User: The target is an alpha/beta fold hydrolase from Enterobacterales, possibly just one domain of it.

Target sequence: MLSVHSKVKGAYMPLTSGIPQLSYVAEGKGPLVIMLHGLLMEGKSWFENGFSSVFSPFSHVVCPDLLGHGESEKSRGEELYTQQNQALSIVKIMDDLGYEKASVIGYSSGAWVGLGLLNHYIIQNDLTQLY

Starting minibinder: PPDRELTIILIPPRGPDEPPDEPSVDVDGLKITLRTISVGDAEPDEEEARRILERVKRLAPLLPANQ

Expert: Every structure and outcome here is a model's prediction, not an experimental result.

User: The first trial pairs p.Glu5Thr and p.Thr7Val in the binder's first strand. The starting design has no reliable placement, so neither old residue has known contacts. Do these edits strengthen binding?

Expert: Yes, predicted binding is far stronger, and this becomes the incumbent. Thr5 forms backbone hydrogen bonds with target Glu100 and Ala102, and Val7 with Ala102 and Val104, while resting against Ser103. Both new residues favor strands, which probably helps the pairing, though their contributions cannot be separated.

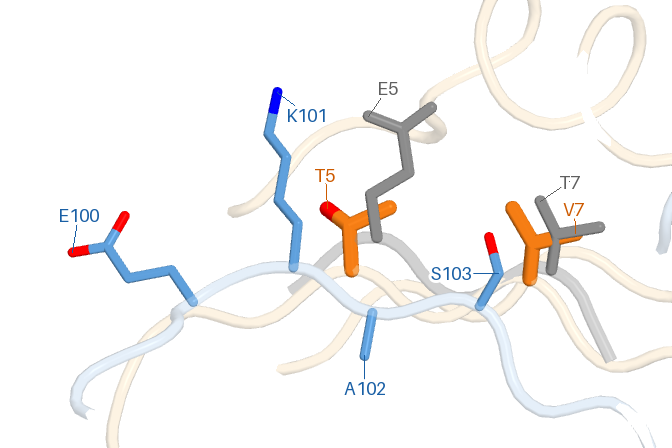
Edits p.Glu5Thr and p.Thr7Val beside target Glu100 to Ser103, with old side chains gray, new ones orange and target residues blue. In every panel, a dashed line is a polar contact in that particular model; the text follows the consensus of the predictions, so the two can differ.

User: Next come p.Leu6Pro and p.Leu62Phe. Leu6, in that strand, lies against target Met94, Ala102 and Tyr121; Leu62, in the binder's helix, meets target Phe51. Does the modelled complex tighten or loosen?

Expert: It loosens greatly, leaving no dependable pose. Proline probably distorts the strand, but this trial alone cannot assign blame.

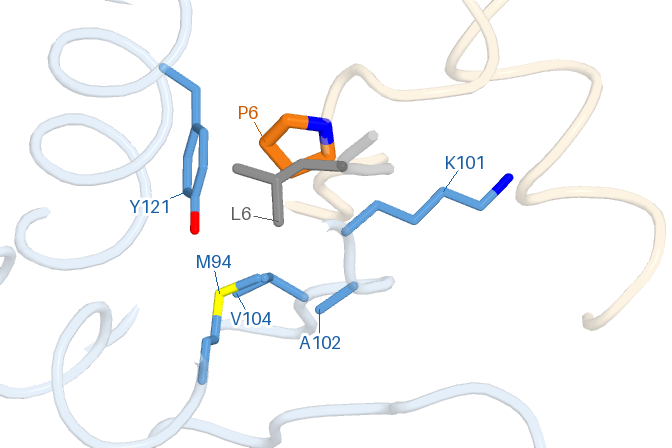
Edit p.Leu6Pro near target Met94, Ala102 and Tyr121.

User: Binder Gly40 sits in a loop without consistent target contact. Would p.Gly40Arg outcompete the incumbent?

Expert: No, it is predicted to lose heavily. Arg40 finds no lasting partner, the binder shifts, and its Arg51 loses a hydrogen bond to target Ser59. The loop may need glycine's flexibility.

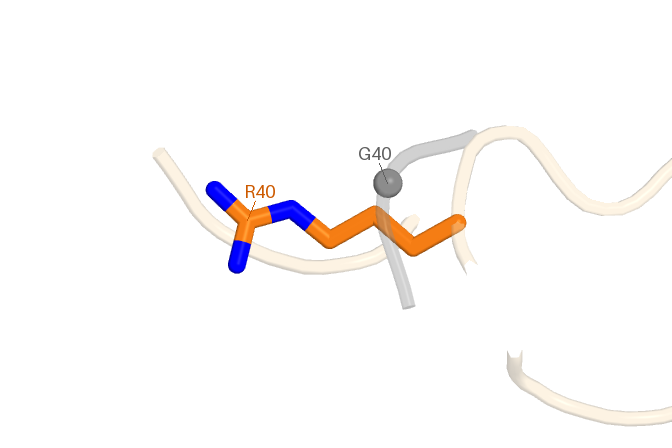
Edit p.Gly40Arg, with no target residue near enough to draw.

User: Binder Val7 pairs with the backbone of target Ala102 and Val104 and touches Ser103. Does p.Val7Pro strengthen binding?

Expert: No, predicted binding is far weaker, with no settled placement. Proline lacks an amide hydrogen, so it likely breaks the pairing between strands.

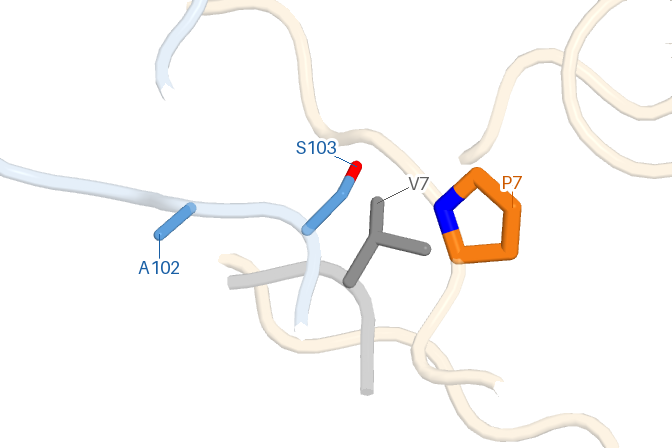
Edit p.Val7Pro beside target Ala102 and Ser103.

User: Take p.Leu10His with p.Val39Tyr. Leu10, in the first strand, nestles against target Ala111, Gly114 and Leu115; Val39, in the third, touches target Tyr121. Is the modelled complex tighter or looser?

Expert: Much looser, and its arrangement becomes uncertain. Polar histidine may suit that nonpolar patch poorly, or tyrosine may crowd its neighbors.

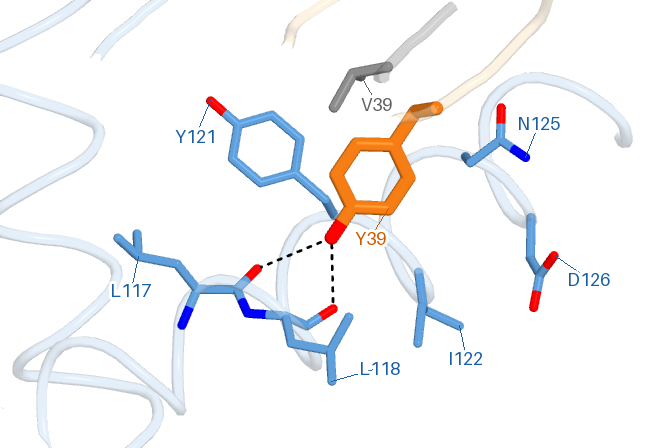
Edit p.Val39Tyr near target Leu118, Tyr121 and Ile122.

User: Arg4, in the binder's first strand, lies along target Met94 and forms a salt bridge with Asp95. Would p.Arg4Met outcompete the incumbent?

Expert: No, it is expected to lose badly, and no clear pose emerges. Methionine keeps a long side chain but cannot form the salt bridge, suggesting that the charged tip matters.

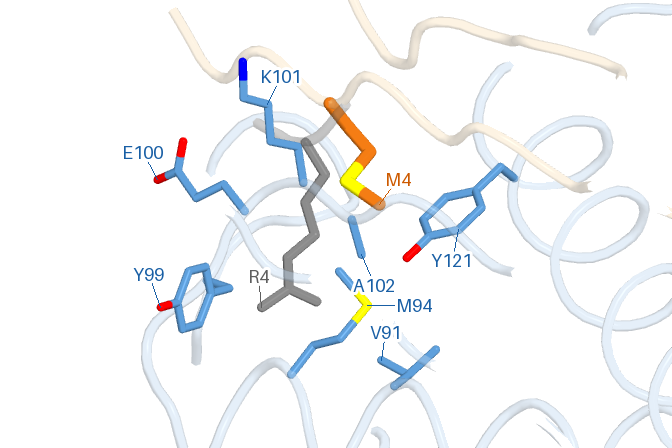
Edit p.Arg4Met near target Met94, Tyr99 and Tyr121.

User: Do p.Pro44Ser and p.Ile52Trp strengthen binding? Pro44 is a loop residue with no regular target partner, while helical Ile52 sits against target Phe55, Ser103 and Ile105.

Expert: No, computed binding is much weaker, and the binder cannot be placed reliably. Tryptophan may be too bulky there, although serine could also slacken the loop.

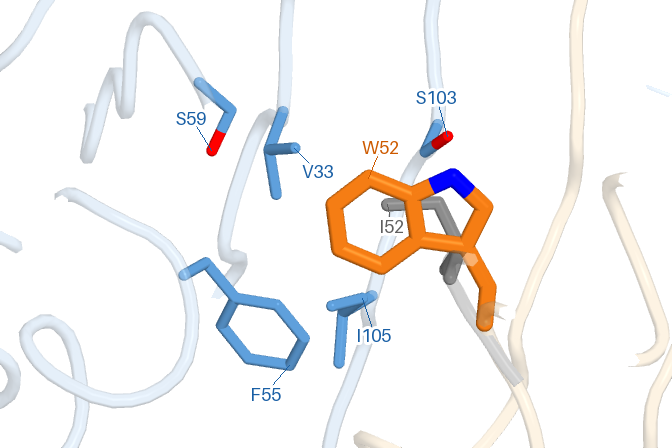
Edit p.Ile52Trp near target Phe55, Ser103 and Ile105.

User: Now p.Leu62Phe comes alone, replacing the helix leucine that touches target Phe51. Does it tighten or loosen the complex?

Expert: Neither; the modelled complex holds about as well, so the incumbent stays. Phe62 keeps the Phe51 contact, apparently as an equivalent hydrophobic partner. That points to p.Leu6Pro as the trouble in the earlier pair.

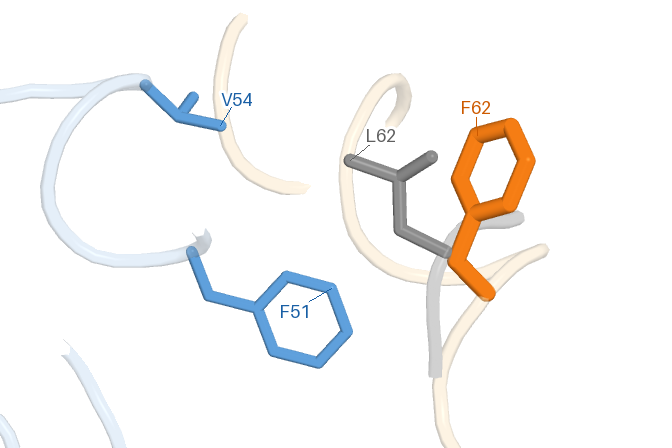
Edit p.Leu62Phe beside target Phe51 and Val54.

User: Binder Thr5 makes backbone hydrogen bonds with target Glu100 and Ala102. Would p.Thr5Asp outcompete the incumbent?

Expert: No, it is predicted to fall far behind, without a definite pose. Aspartate is a poor strand former and may be repelled by Glu100. The starting design was also acidic here.

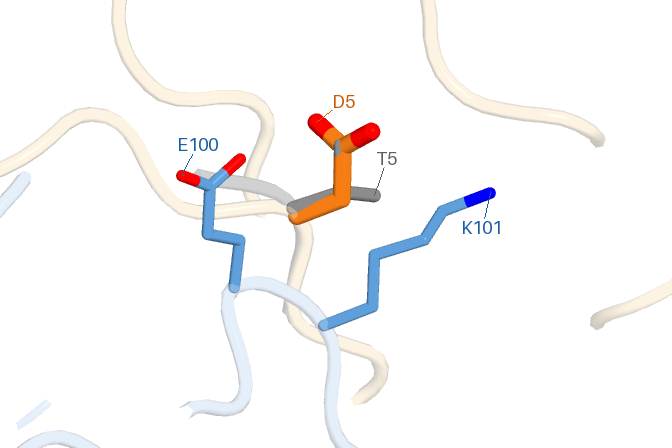
Edit p.Thr5Asp beside target Glu100 and Lys101.

User: Glu48, in the binder's helix, only grazes target Pro31 and Ser103. Does p.Glu48Ser strengthen binding?

Expert: No, predicted binding drops sharply and the placement becomes unreliable. Such faint contacts do not explain this; perhaps serine destabilizes the helix.

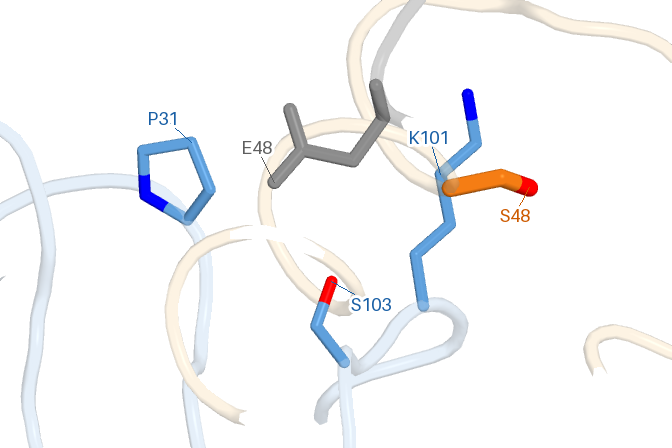
Edit p.Glu48Ser, laid onto the incumbent's pose, near target Pro31, Lys101 and Ser103.

User: Pro12 ends the binder's first strand and has no persistent target contact. In the model, does p.Pro12Thr tighten or loosen the complex?

Expert: It tightens the modelled complex, and this variant becomes the incumbent. Thr12 just brushes target Ala111, while binder Pro13 loses touch with target Ser108 and binder Arg51 loses its hydrogen bond to target Ser59. The contacts hardly explain the gain, but threonine may let the strand end more comfortably.

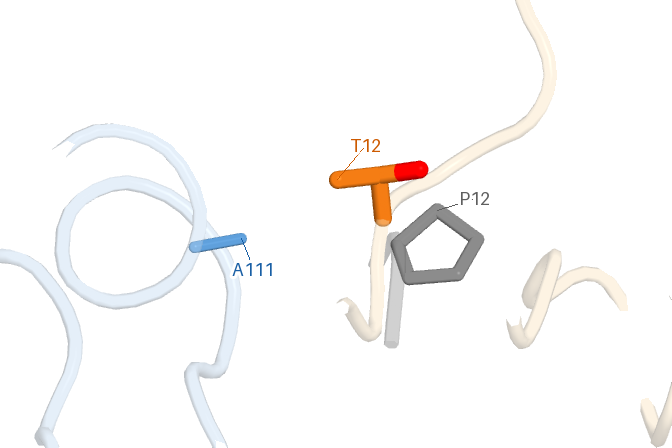
Edit p.Pro12Thr beside target Ala111.

User: Would p.Leu10Met outcompete this incumbent? Binder Leu10 rests on target Ala111, Gly114 and Leu115.

Expert: Plausibly not; they look evenly matched in the predictions, so leucine stays. Met10 touches Ala111, Leu115 and Leu118. Binder Pro64 gains packing against target Tyr107, while binder Arg4 loses its packing and hydrogen bond with target Tyr121. The patch seems to accept either flexible nonpolar residue.

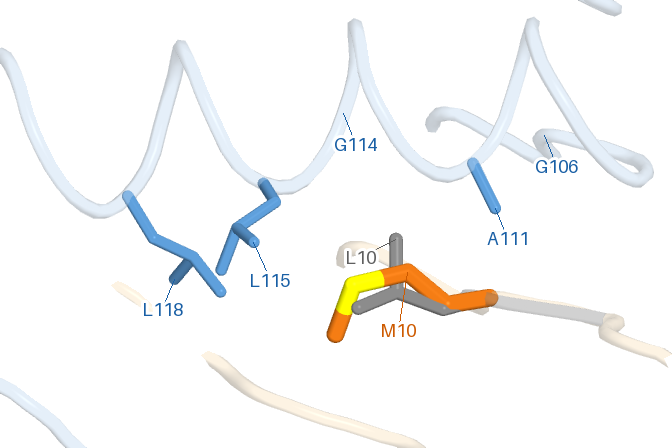
Edit p.Leu10Met among target Ala111, Gly114, Leu115 and Leu118.

User: Consider p.Arg4Glu with p.Asp45Asn. Arg4 now touches target Met94 and Tyr121, forms a salt bridge with Asp95, and hydrogen-bonds to Tyr121 and the Tyr99 backbone. Loop residue Asp45 skims target Lys101. Do these edits strengthen binding?

Expert: No, predicted binding is far weaker, with no trustworthy pose. Glutamate probably repels Asp95, consistent with the methionine result, though p.Asp45Asn may contribute.

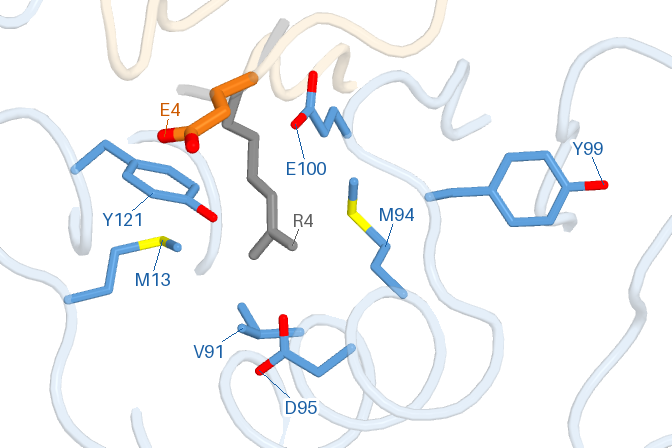
Edit p.Arg4Glu, laid onto the incumbent's pose, near target Met94, Asp95, Tyr99 and Tyr121.

User: What about the loop edits p.Asp41Phe and p.Gln67Ser? Asp41 lightly touches target Lys7; Gln67 lies against target Tyr107 and Ser108 and hydrogen-bonds to the latter. Does the modelled complex tighten or loosen?

Expert: It loosens greatly and lacks a clear arrangement. Serine may be too short to replace glutamine, and phenylalanine removes a negative charge near Lys7. Either could be responsible.

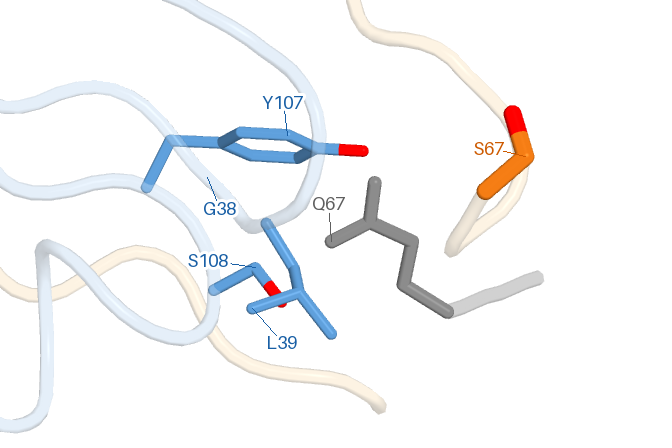
Edit p.Gln67Ser, laid onto the incumbent's pose, near target Tyr107 and Ser108.

User: Binder Ile9 pairs with the backbone of target Val104 and Gly106 and touches Ile105. Helical Val56 meets target Phe51 and Ile105. Would p.Ile9Leu with p.Val56His outcompete the incumbent?

Expert: No, the variant is predicted to lose by a wide margin, with its position unresolved. Leucine favors strands less than isoleucine, and histidine brings polarity to a hydrophobic surface, so both are suspects.

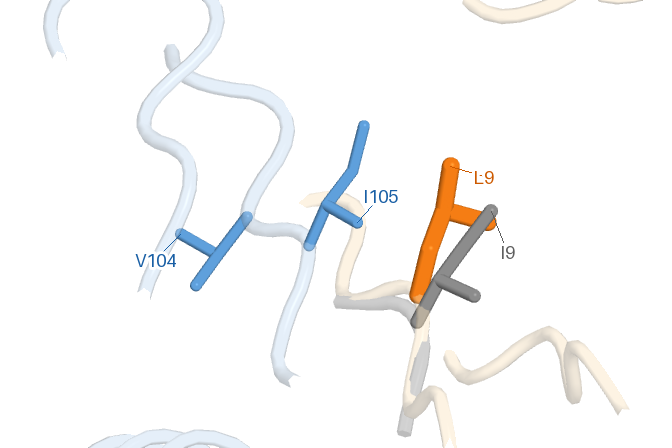
Edit p.Ile9Leu beside target Val104 and Ile105.

User: In the binder's tail, Pro64 makes a backbone hydrogen bond to target Tyr107, and Gln67 holds Tyr107 and Ser108. Do p.Pro64Tyr and p.Gln67Met strengthen binding?

Expert: No, modelled binding is much weaker. Neither new residue keeps a stable contact, the binder moves, and its Ile52 leaves target Ile105. The tail may need proline's rigidity, glutamine's polar tip, or both.

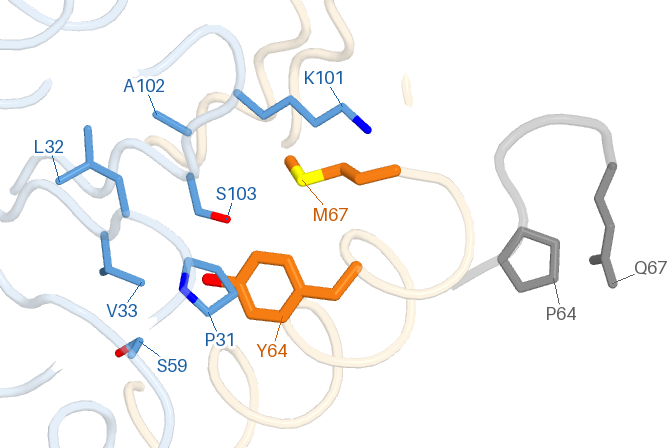
Edits p.Pro64Tyr and p.Gln67Met, with the old binder laid onto the new pose, near target Pro31, Val33, Ser59 and Ser103.

User: Which design is best overall?

Expert: The one carrying p.Glu5Thr, p.Thr7Val and p.Pro12Thr. It is predicted to bind far better than the start, with a confidently modelled interface.

Final sequence: PPDRTLVIILITPRGPDEPPDEPSVDVDGLKITLRTISVGDAEPDEEEARRILERVKRLAPLLPANQ

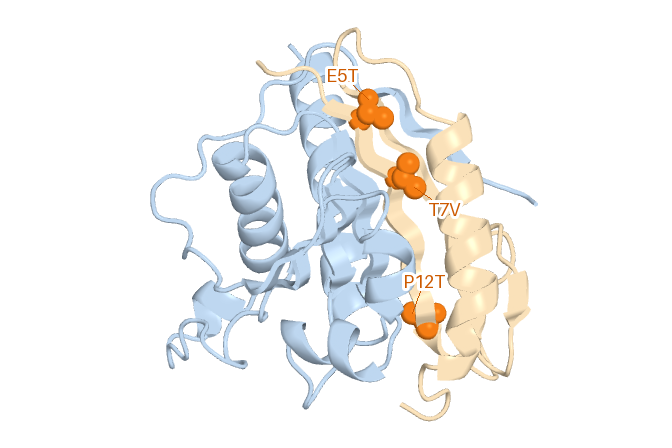
The final complex, with the target pale blue, the binder pale orange and side chains that differ from the start as orange spheres.

User: What does this target want from a binder?

Expert: The predictions favor strand pairing. Binder positions 5, 7, 9 and 11 bond to the target backbone from Glu100 to Ser108, using β-branched threonine, valine and isoleucine, and threonine is preferred over proline at 12. Binder residues 36, 38 and 40 pair with target Val4 to Val8.

They also favor arginine at binder position 4, facing target Asp95, and nonpolar side chains at 6, 8 and 10 against target Met94 and the helix from Ala111 to Tyr121. Binder Ile52, Val56 and Leu59 cover the hydrophobic surface around target Phe51, Phe55 and Ile105, while Pro64 and Gln67 hold the Tyr107 and Ser108 region. Methionine at 10 and phenylalanine at 62 are tolerated without gain.

The predictions argue against proline within the paired strand, aspartate at 5, losing Arg4, arginine at 40 and serine at 48. Bulky or polar replacements on the hydrophobic surfaces and edits to the tail also look risky, though that evidence comes only from paired edits.